The starting design was a 94-residue helical minibinder set against shikimate kinase from a Candidatus Bathyarchaeota archaeon.

Target sequence: MDRRRAQRRYHVQCSIGCIGGYEALNIALYGFMGVGKTTTGKLLATRLNYEFIDMDTEIEKRMGMPISDVFRVHGEKKFRQIEAQLVEELSRRDRLVIACGGGAIADPDNAEALRGSAKMVYLTASIEEIIRRTSLDNSRPLLDVPNPTEVASSLLEKRKPVYLQYAEATVDTTGRTPDEIALTIMEELK

Starting design: SKEELLRLQGIQAARHLDNVFKNGDASDIPDYPRVFLQKISMEQLEALIEVVKEFIEELEESDDDEDEEEKHRYQAIYKIALIVRKERLEELNQ

Computed backbone of the complex, before any changes:
């Protein structure tokens, strides 16, 4: 296809069709715990007139139990299988804003499955903001046990290569309101 | 004493992981405890395992719904801790 001719026609349709692009695709919000995927996702879905799905909430509904009970009764392997099945189902739908579990997109197979049907939006925050938002620092460490910052940083560094590989937009949430973040996401995806 | 310190460290670690189960994102829950448990000493891990067993036993005597939920979280923590202990012992034997 001639790049200049296809680009001109696509560019004109993209200017008009970029508004319509939200109607054709999903938006997947992913990132580490505490970055505000659910709060931002709800606001974004409202602004786009999309349906909002929180993957963790959906898994709880399907299993009829809290996630901690899923791990207790069925184990991590079964949880990850259910998570992958949900990813496959959601990838066949459209006009969703999906709040993805942080571990879900750390699996490249899940990220690839969603990429084909969703705009992939990586939400970040400073490690200090993550610790504060998740209340992970409410323990008083005694001698020689790891602090939450060390643990969270290690897990984030392990996940970051996949997070960055699949990001079509990266939005820093540090110090910003969920509504500001939702508007930024809409701008980034135009 | 060393034994008393290890027990206190085990209690702190157990309470910290319980808080992660209560307040963390579900898909991060097994991964964060695994990273934490890999970073503590084997002595601390053994102490945590013993403390969690004690907490489960104490909570089994209660009919309270919140205690039942707490027991279930410690049972999940116990499972993860045993898996990590097995993995760490296998690595030491390589």
């Amino acid at each position: 296809m001639d790049r200049r001719r296809a680009q001109r026609r696509y560019h004109v349709q993209c200017s008009i069709g970029c508004i319509g692009g939200y109607e054709a695709l999903n938006i997947a919000l992913y990132g580490f715990m505490g970055v505000g995927k659910t709060t931002t996702g709800k606001l974004l879905a409202t602004r786009l007139n999309y349906e909002f799905i929180d993957m963790d909430t959906e898994i709880e509904k399907r299993m009829g139990m809290p996630i901690s009970d899923v791990f207790r009764v069925h184990g991590e392997k079964k949880f990850r299988q259910i998570e992958a099945q949900l990813v496959e189902e959601l990838s066949r739908r459209d006009r969703l804003v999906i709040a993805c579990g942080g571990g879900a997109i750390a699996d490249p197979d899940n990220a690839e499955a969603l990429r084909g049907s969703a705009k992939m939006v990586y939400l970040t925050a400073s490690i200090e903001e993550i610790i504060r938002r998740t209340s992970l620092d409410n323990s008083r460490p005694l001698l020689d046990v790891p602090n939450p910052t060390e643990v969270a940083s290690s897990l984030l560094e392990k996940r970051k290569p996949v997070y960055l590989q699949y990001a079509e937009a990266t939005v820093d949430t540090t110090g910003r309101t969920p509504d500001e973040i939702a508007l930024t996401i809409m701008e980034e995806l135009k | 004493s060393k034994e008393e310190l290890l027990r206190l460290q085990g209690i702190q670690a157990a309470r910290h992981l319980d808080n992660v189960f209560k307040n963390g994102d579900a898909s991060d829950i097994p991964d964060y405890p695994r990273v934490f448990l890999q970073k503590i000493s084997m002595e601390q891990l053994e102490a945590l395992i013993e403390v969690v067993k004690e907490f489960i036993e104490e909570l089994e005597e209660s009919d309270d719904d919140e205690d039942e939920e707490e027991k279930h979280r410690y049972q999940a923590i116990y499972k993860i801790a045993l898996i990590v202990r097995k993995e760490r012992l296998e690595e030491l034997n390589q």

The binder's second helix formed the center of the interface, running from target Asp56 and Arg80 to Pro146 and Val151. Its first helix lay along the target loop around Leu143, and its fourth met target Arg72. All structures and changes in binding were computed, and none was checked by experiment. Below, mutated residues belong to the binder and their contact partners to the target.

Trial 1 introduced H16N/H72D. His16 had rested on Pro148, and His72 had hydrogen-bonded to Asp69 and Arg72. The pair was predicted to have little effect on binding, and the starting design remained the current lead. Asn16 made only glancing contact. Asp72 formed a salt bridge with Arg72, possibly offset by repulsion from Asp69.

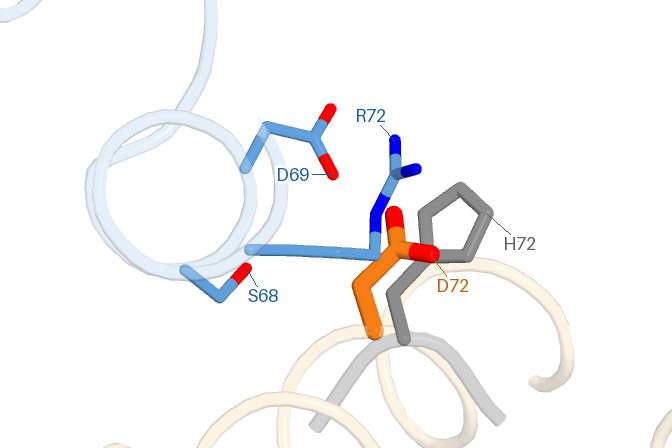
H72D beside target Asp69 and Arg72, with the old side chain gray, the new one orange and target residues blue. The close-ups each come from a single predicted structure, whose polar contacts are dashed; a bond that most other predictions lack is treated as absent in the text.

Trial 2 made N19H/K39M. Asn19 had hydrogen-bonded to Asn138 and the Ser135 backbone; Lys39 had touched Pro146, Glu150 and Val151 and bonded to Ser154. The prediction: a better binder, which became the current lead. His19 kept the backbone bond and lay against Leu136 and Asn138, while Met39 kept lysine's packing without the bond. Either may have suited these partly nonpolar surfaces better.

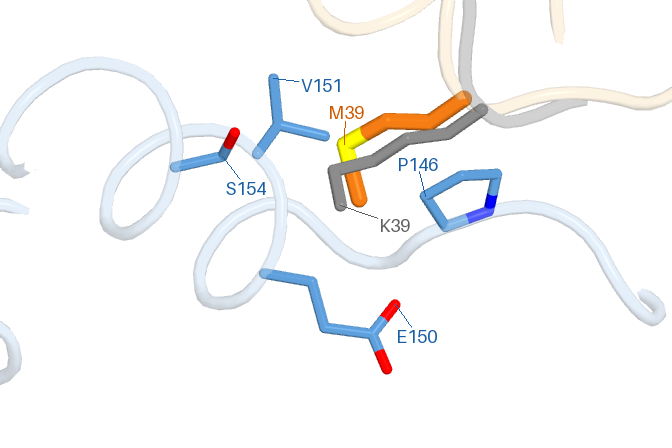
K39M with target Pro146, Glu150, Val151 and Ser154.

Trial 3 concerned H72S/K79M, replacing two residues that hydrogen-bonded to and leaned on Arg72. It hurt predicted binding and was dropped. Ser72 bonded to Asp69 and Arg72, but Met79 scarcely reached the target, so reduced packing around Arg72 may have been responsible.

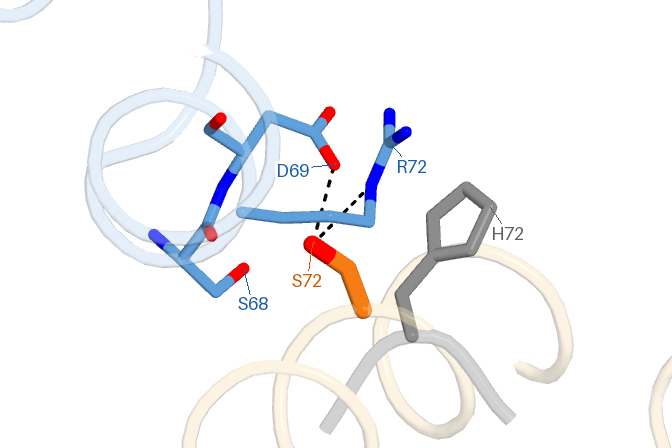
H72S with target Ser68, Asp69 and Arg72.

Trial 4 tested Y32V/K79W. Tyr32 had nestled among Met33, Leu136, Val151 and Ala152, and Lys79 had bonded to the Arg72 backbone. According to the prediction, the binder became far worse at holding the target. Both new side chains only grazed it, valine probably being too short to fill the ring's space.

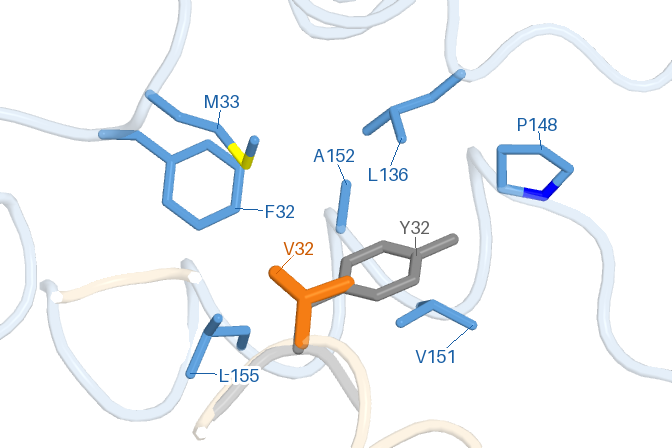
Y32V with target Met33, Leu136, Val151 and Ala152.

In trial 5, A26N/V35F replaced Ala26, which touched Ile67, and Val35, which touched Val151 and Leu155. The mutations greatly weakened modelled binding. Asn26 merely brushed Asp56, and Phe35 lay on Ser154 and Leu155. The added bulk may have unseated the central helix.

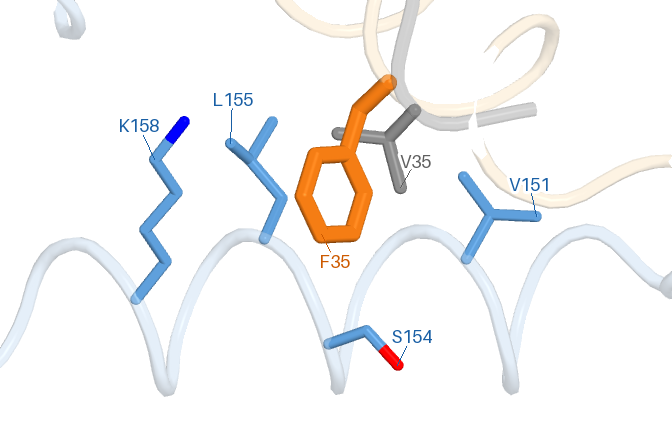
V35F with target Val151, Ser154, Leu155 and Lys158.

Trial 6 introduced P33S/V35E. Pro33 had no persistent target contact, while Val35 sat on Val151 and Leu155. The computed result: a better binder, adopted as the current lead. Glu35 retained that packing, hydrogen-bonded to Ser154 and formed a salt bridge with Lys158. Glutamate plausibly suited a nonpolar patch with a positive edge, although Ser33, also without a steady partner, could have helped by relieving the helix of a proline.

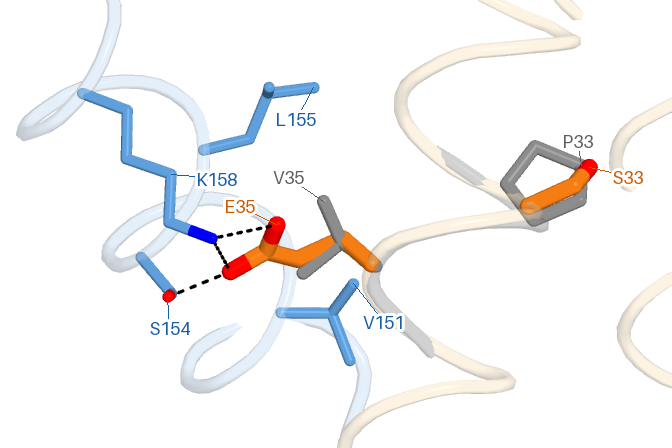
P33S/V35E with target Val151, Ser154, Leu155 and Lys158.

Trial 7 turned to Q75E/A81I. Gln75 had leaned on Arg72, and Ala81 had no regular partner. The pair left predicted binding about the same and was not retained. Ile81 remained unengaged, and Glu75 gained a salt bridge with Arg72, perhaps balanced by the loss of one between binder Asp25 and target Lys37.

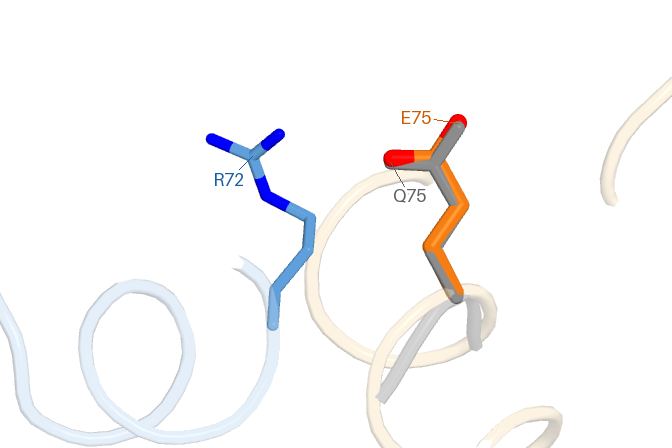
Q75E with target Arg72.

Trial 8 made E35W/R73T. Glu35 had paired with Lys158, whereas Arg73 only skimmed Ser68. In the prediction, this binder held the target far less well than the current lead. Trp35 preserved the packing and the Ser154 bond but not the salt bridge, and Thr73 stayed marginal. Lost charge or added bulk at position 35 was the likelier cause.

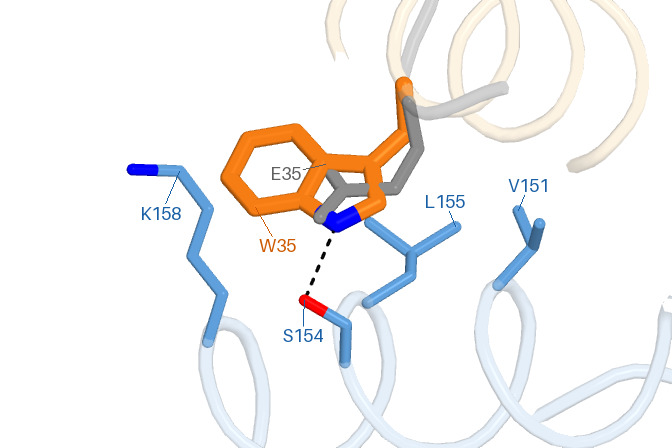
E35W with target Val151, Ser154, Leu155 and Lys158.

Trial 9 tested D25I/Y32Q. Asp25 had touched Met33 and paired with Lys37, and Tyr32 had spanned the patch between Met33 and Ala152. The mutations were predicted to weaken binding sharply. Each new residue contacted only Met33, suggesting a cost from losing the salt bridge, the ring's packing or both.

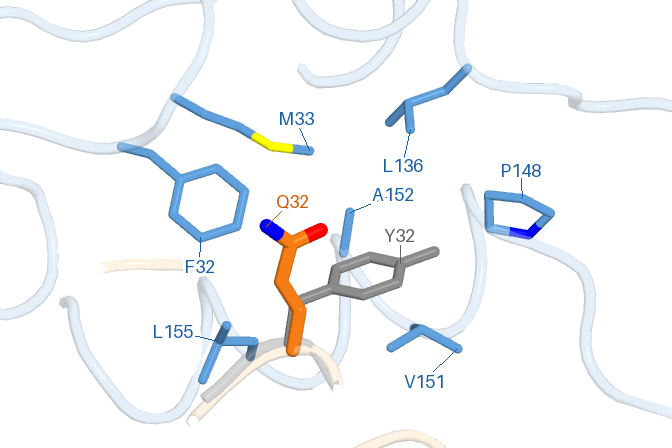
Y32Q with target Met33, Leu136, Val151 and Ala152.

In trial 10, Q75Y/K79E replaced Gln75, which rested on Arg72, and Lys79, which bonded to that residue's backbone. The prediction: essentially no change in binding, so the current lead stood. Tyr75 kept the packing while Glu79 lost steady contact, implying that lysine's bond was dispensable or compensated.

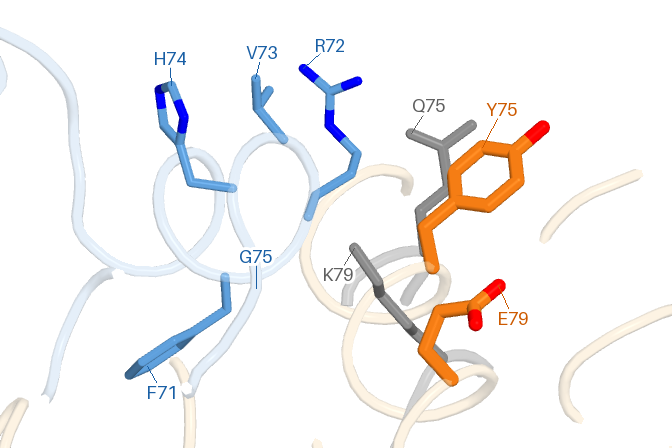
Q75Y/K79E with target Phe71 through Gly75.

Trial 11 examined G24L/A76K. Gly24 had hardly reached Met33, and Ala76 had sat against Phe71 and Arg72. The pair badly hurt modelled binding. Leu24 met Met33, Thr134 and Leu136, while Lys76 bonded to Ser68 and paired with Asp69. These gains did not explain the result, though lost contacts with target Phe71 hinted at crowding.

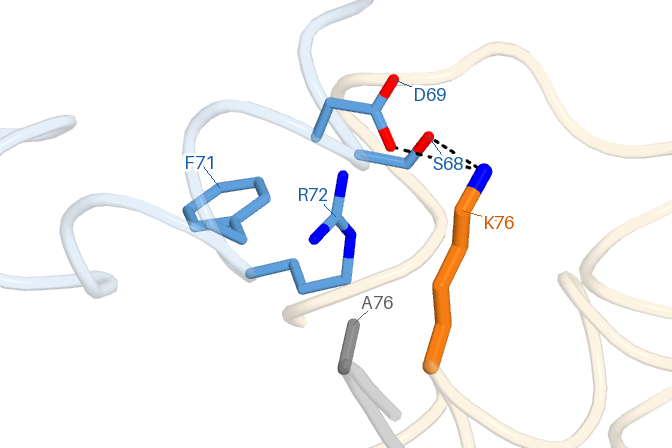
A76K with target Ser68, Asp69, Phe71 and Arg72.

Trial 12 introduced D28W/P30K. Asp28 had engaged Arg159 and the Met33 backbone, and Pro30 had rested on Phe71 and Glu76. By the prediction, the binder became worse at holding the target. Trp28 exchanged both polar interactions for packing against Met33, Thr134 and Leu136. Lys30 paired with Glu76 but approached the positive Arg80, so either mutation could have spoiled the charge match.

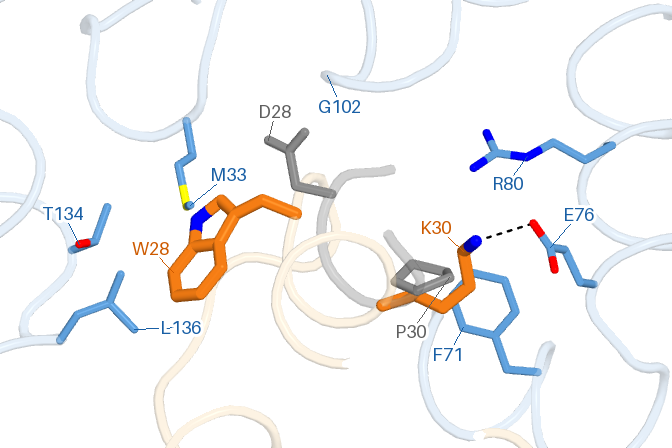
D28W/P30K with target Met33, Phe71, Glu76, Arg80 and Leu136.

Trial 13 made Q12M/D28E. Gln12 had touched Leu142, and Asp28 had contacted Phe32, Met33 and Arg159. The mutations greatly weakened computed binding. Met12 added contact with Arg140, and Glu28 kept both the backbone bond and the salt bridge. However, binder Ser27 lost bonds to target Arg80, Glu83 and Ala104, suggesting that the longer acid displaced its neighbor.

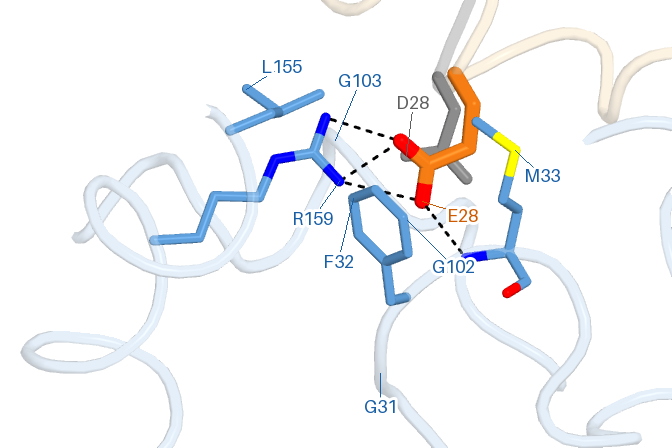
D28E with target Phe32, Met33, Gly102 and Arg159.

Trial 14 tested Y32F/E35H. Tyr32 had reached Met33 and Leu136, and Glu35 had paired with Lys158. The modelled result: a far worse binder. Phe32 lay on Pro148, Val151 and Ala152 without reaching Met33 or Leu136, and His35 kept the Ser154 bond but lost Lys158. The missing hydroxyl, the missing charge or both may have mattered.

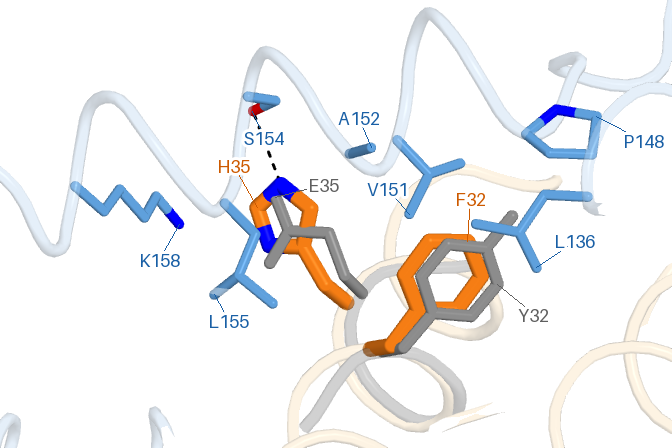
Y32F/E35H with target Leu136, Pro148, Val151, Ser154 and Lys158.

Trial 15 concerned D31P/K79L. Asp31 had bridged Arg80 and Arg159, and Lys79 had bonded to the Arg72 backbone. The pair severely hurt predicted binding. Pro31 touched only Leu155, and Leu79 rested on Arg72. Since Lys79 had been replaceable in trial 10, the lost salt bridges or helix strain from proline seemed the likelier cause.

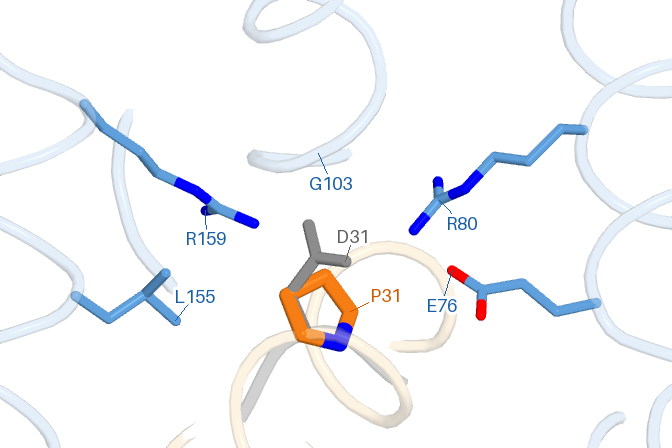
D31P with target Arg80, Leu155 and Arg159.

In trial 16, Y32E/Q44F replaced Tyr32, on its patch around Met33 and Val151, and Gln44, which bonded to the Asp144 backbone. According to the prediction, the binder's hold became much weaker. Phe44 met Val145, but Glu32 made little contact, as might be expected of a charge facing nonpolar side chains.

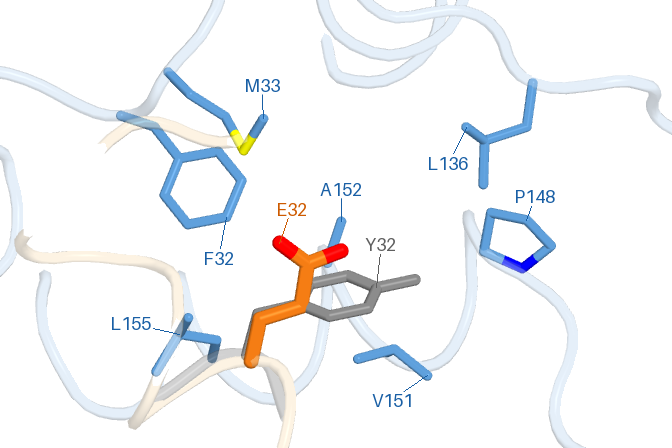
Y32E with target Met33, Leu136, Val151 and Leu155.

Trial 17 introduced S27P/D31Y. Ser27 had hydrogen-bonded to Asp56, Arg80, Glu83, Gly103 and Ala104, and Asp31 had paired with Arg80 and Arg159. The mutations were predicted to weaken binding greatly. Pro27 only rested on Asp56 and Gly101, and Tyr31 bonded to Arg80 without either salt bridge. Proline lacks both a hydroxyl and a backbone NH, and the loss of this polar network probably explained the decline.

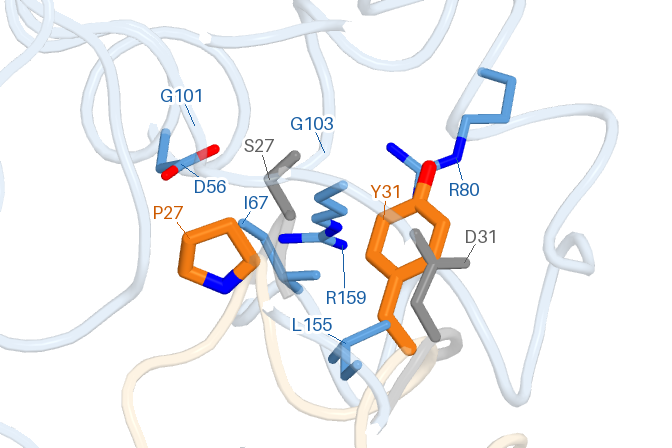
S27P/D31Y with target Asp56, Arg80, Gly101, Gly103 and Arg159.

The best design overall came from trial 6 and carried N19H/P33S/V35E/K39M. It was predicted to bind far better than the start, with a confidently modelled interface.

Final design: SKEELLRLQGIQAARHLDHVFKNGDASDIPDYSREFLQMISMEQLEALIEVVKEFIEELEESDDDEDEEEKHRYQAIYKIALIVRKERLEELNQ

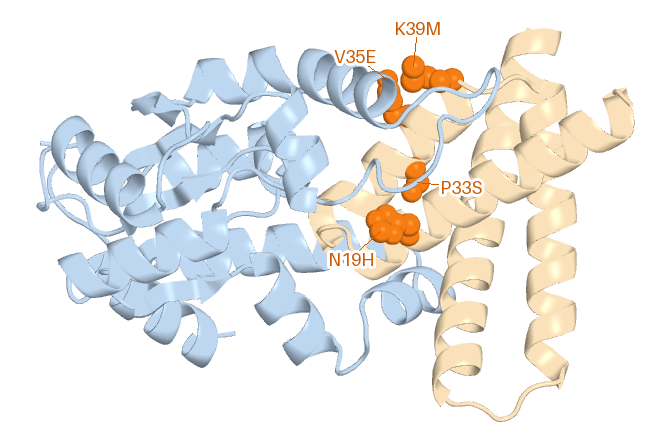
The final complex, with the target pale blue, the binder pale orange and the mutated side chains as orange spheres.

The predictions favored a binder anchored by its second helix, although paired mutations left individual contributions uncertain. Near the start of that helix, they favored a small Ala26, a hydrogen-bonding Ser27, and the short acids Asp28 and Asp31 facing the target's Arg159 and Arg80. Further along, they favored Tyr32 on the target's nonpolar patch around Met33 and Val151, and Glu35, accompanied by Ser33, reaching target Lys158. His19 and Met39 were favored together on the flanks, while binder positions 72, 75 and 79 tolerated some changes without benefit. The designs to avoid, on these predictions, were those that replaced Tyr32, removed the acids at 25, 28, 31 or 35, lengthened Asp28, placed proline at 27 or 31, or enlarged the small residues at 24, 26 and 76.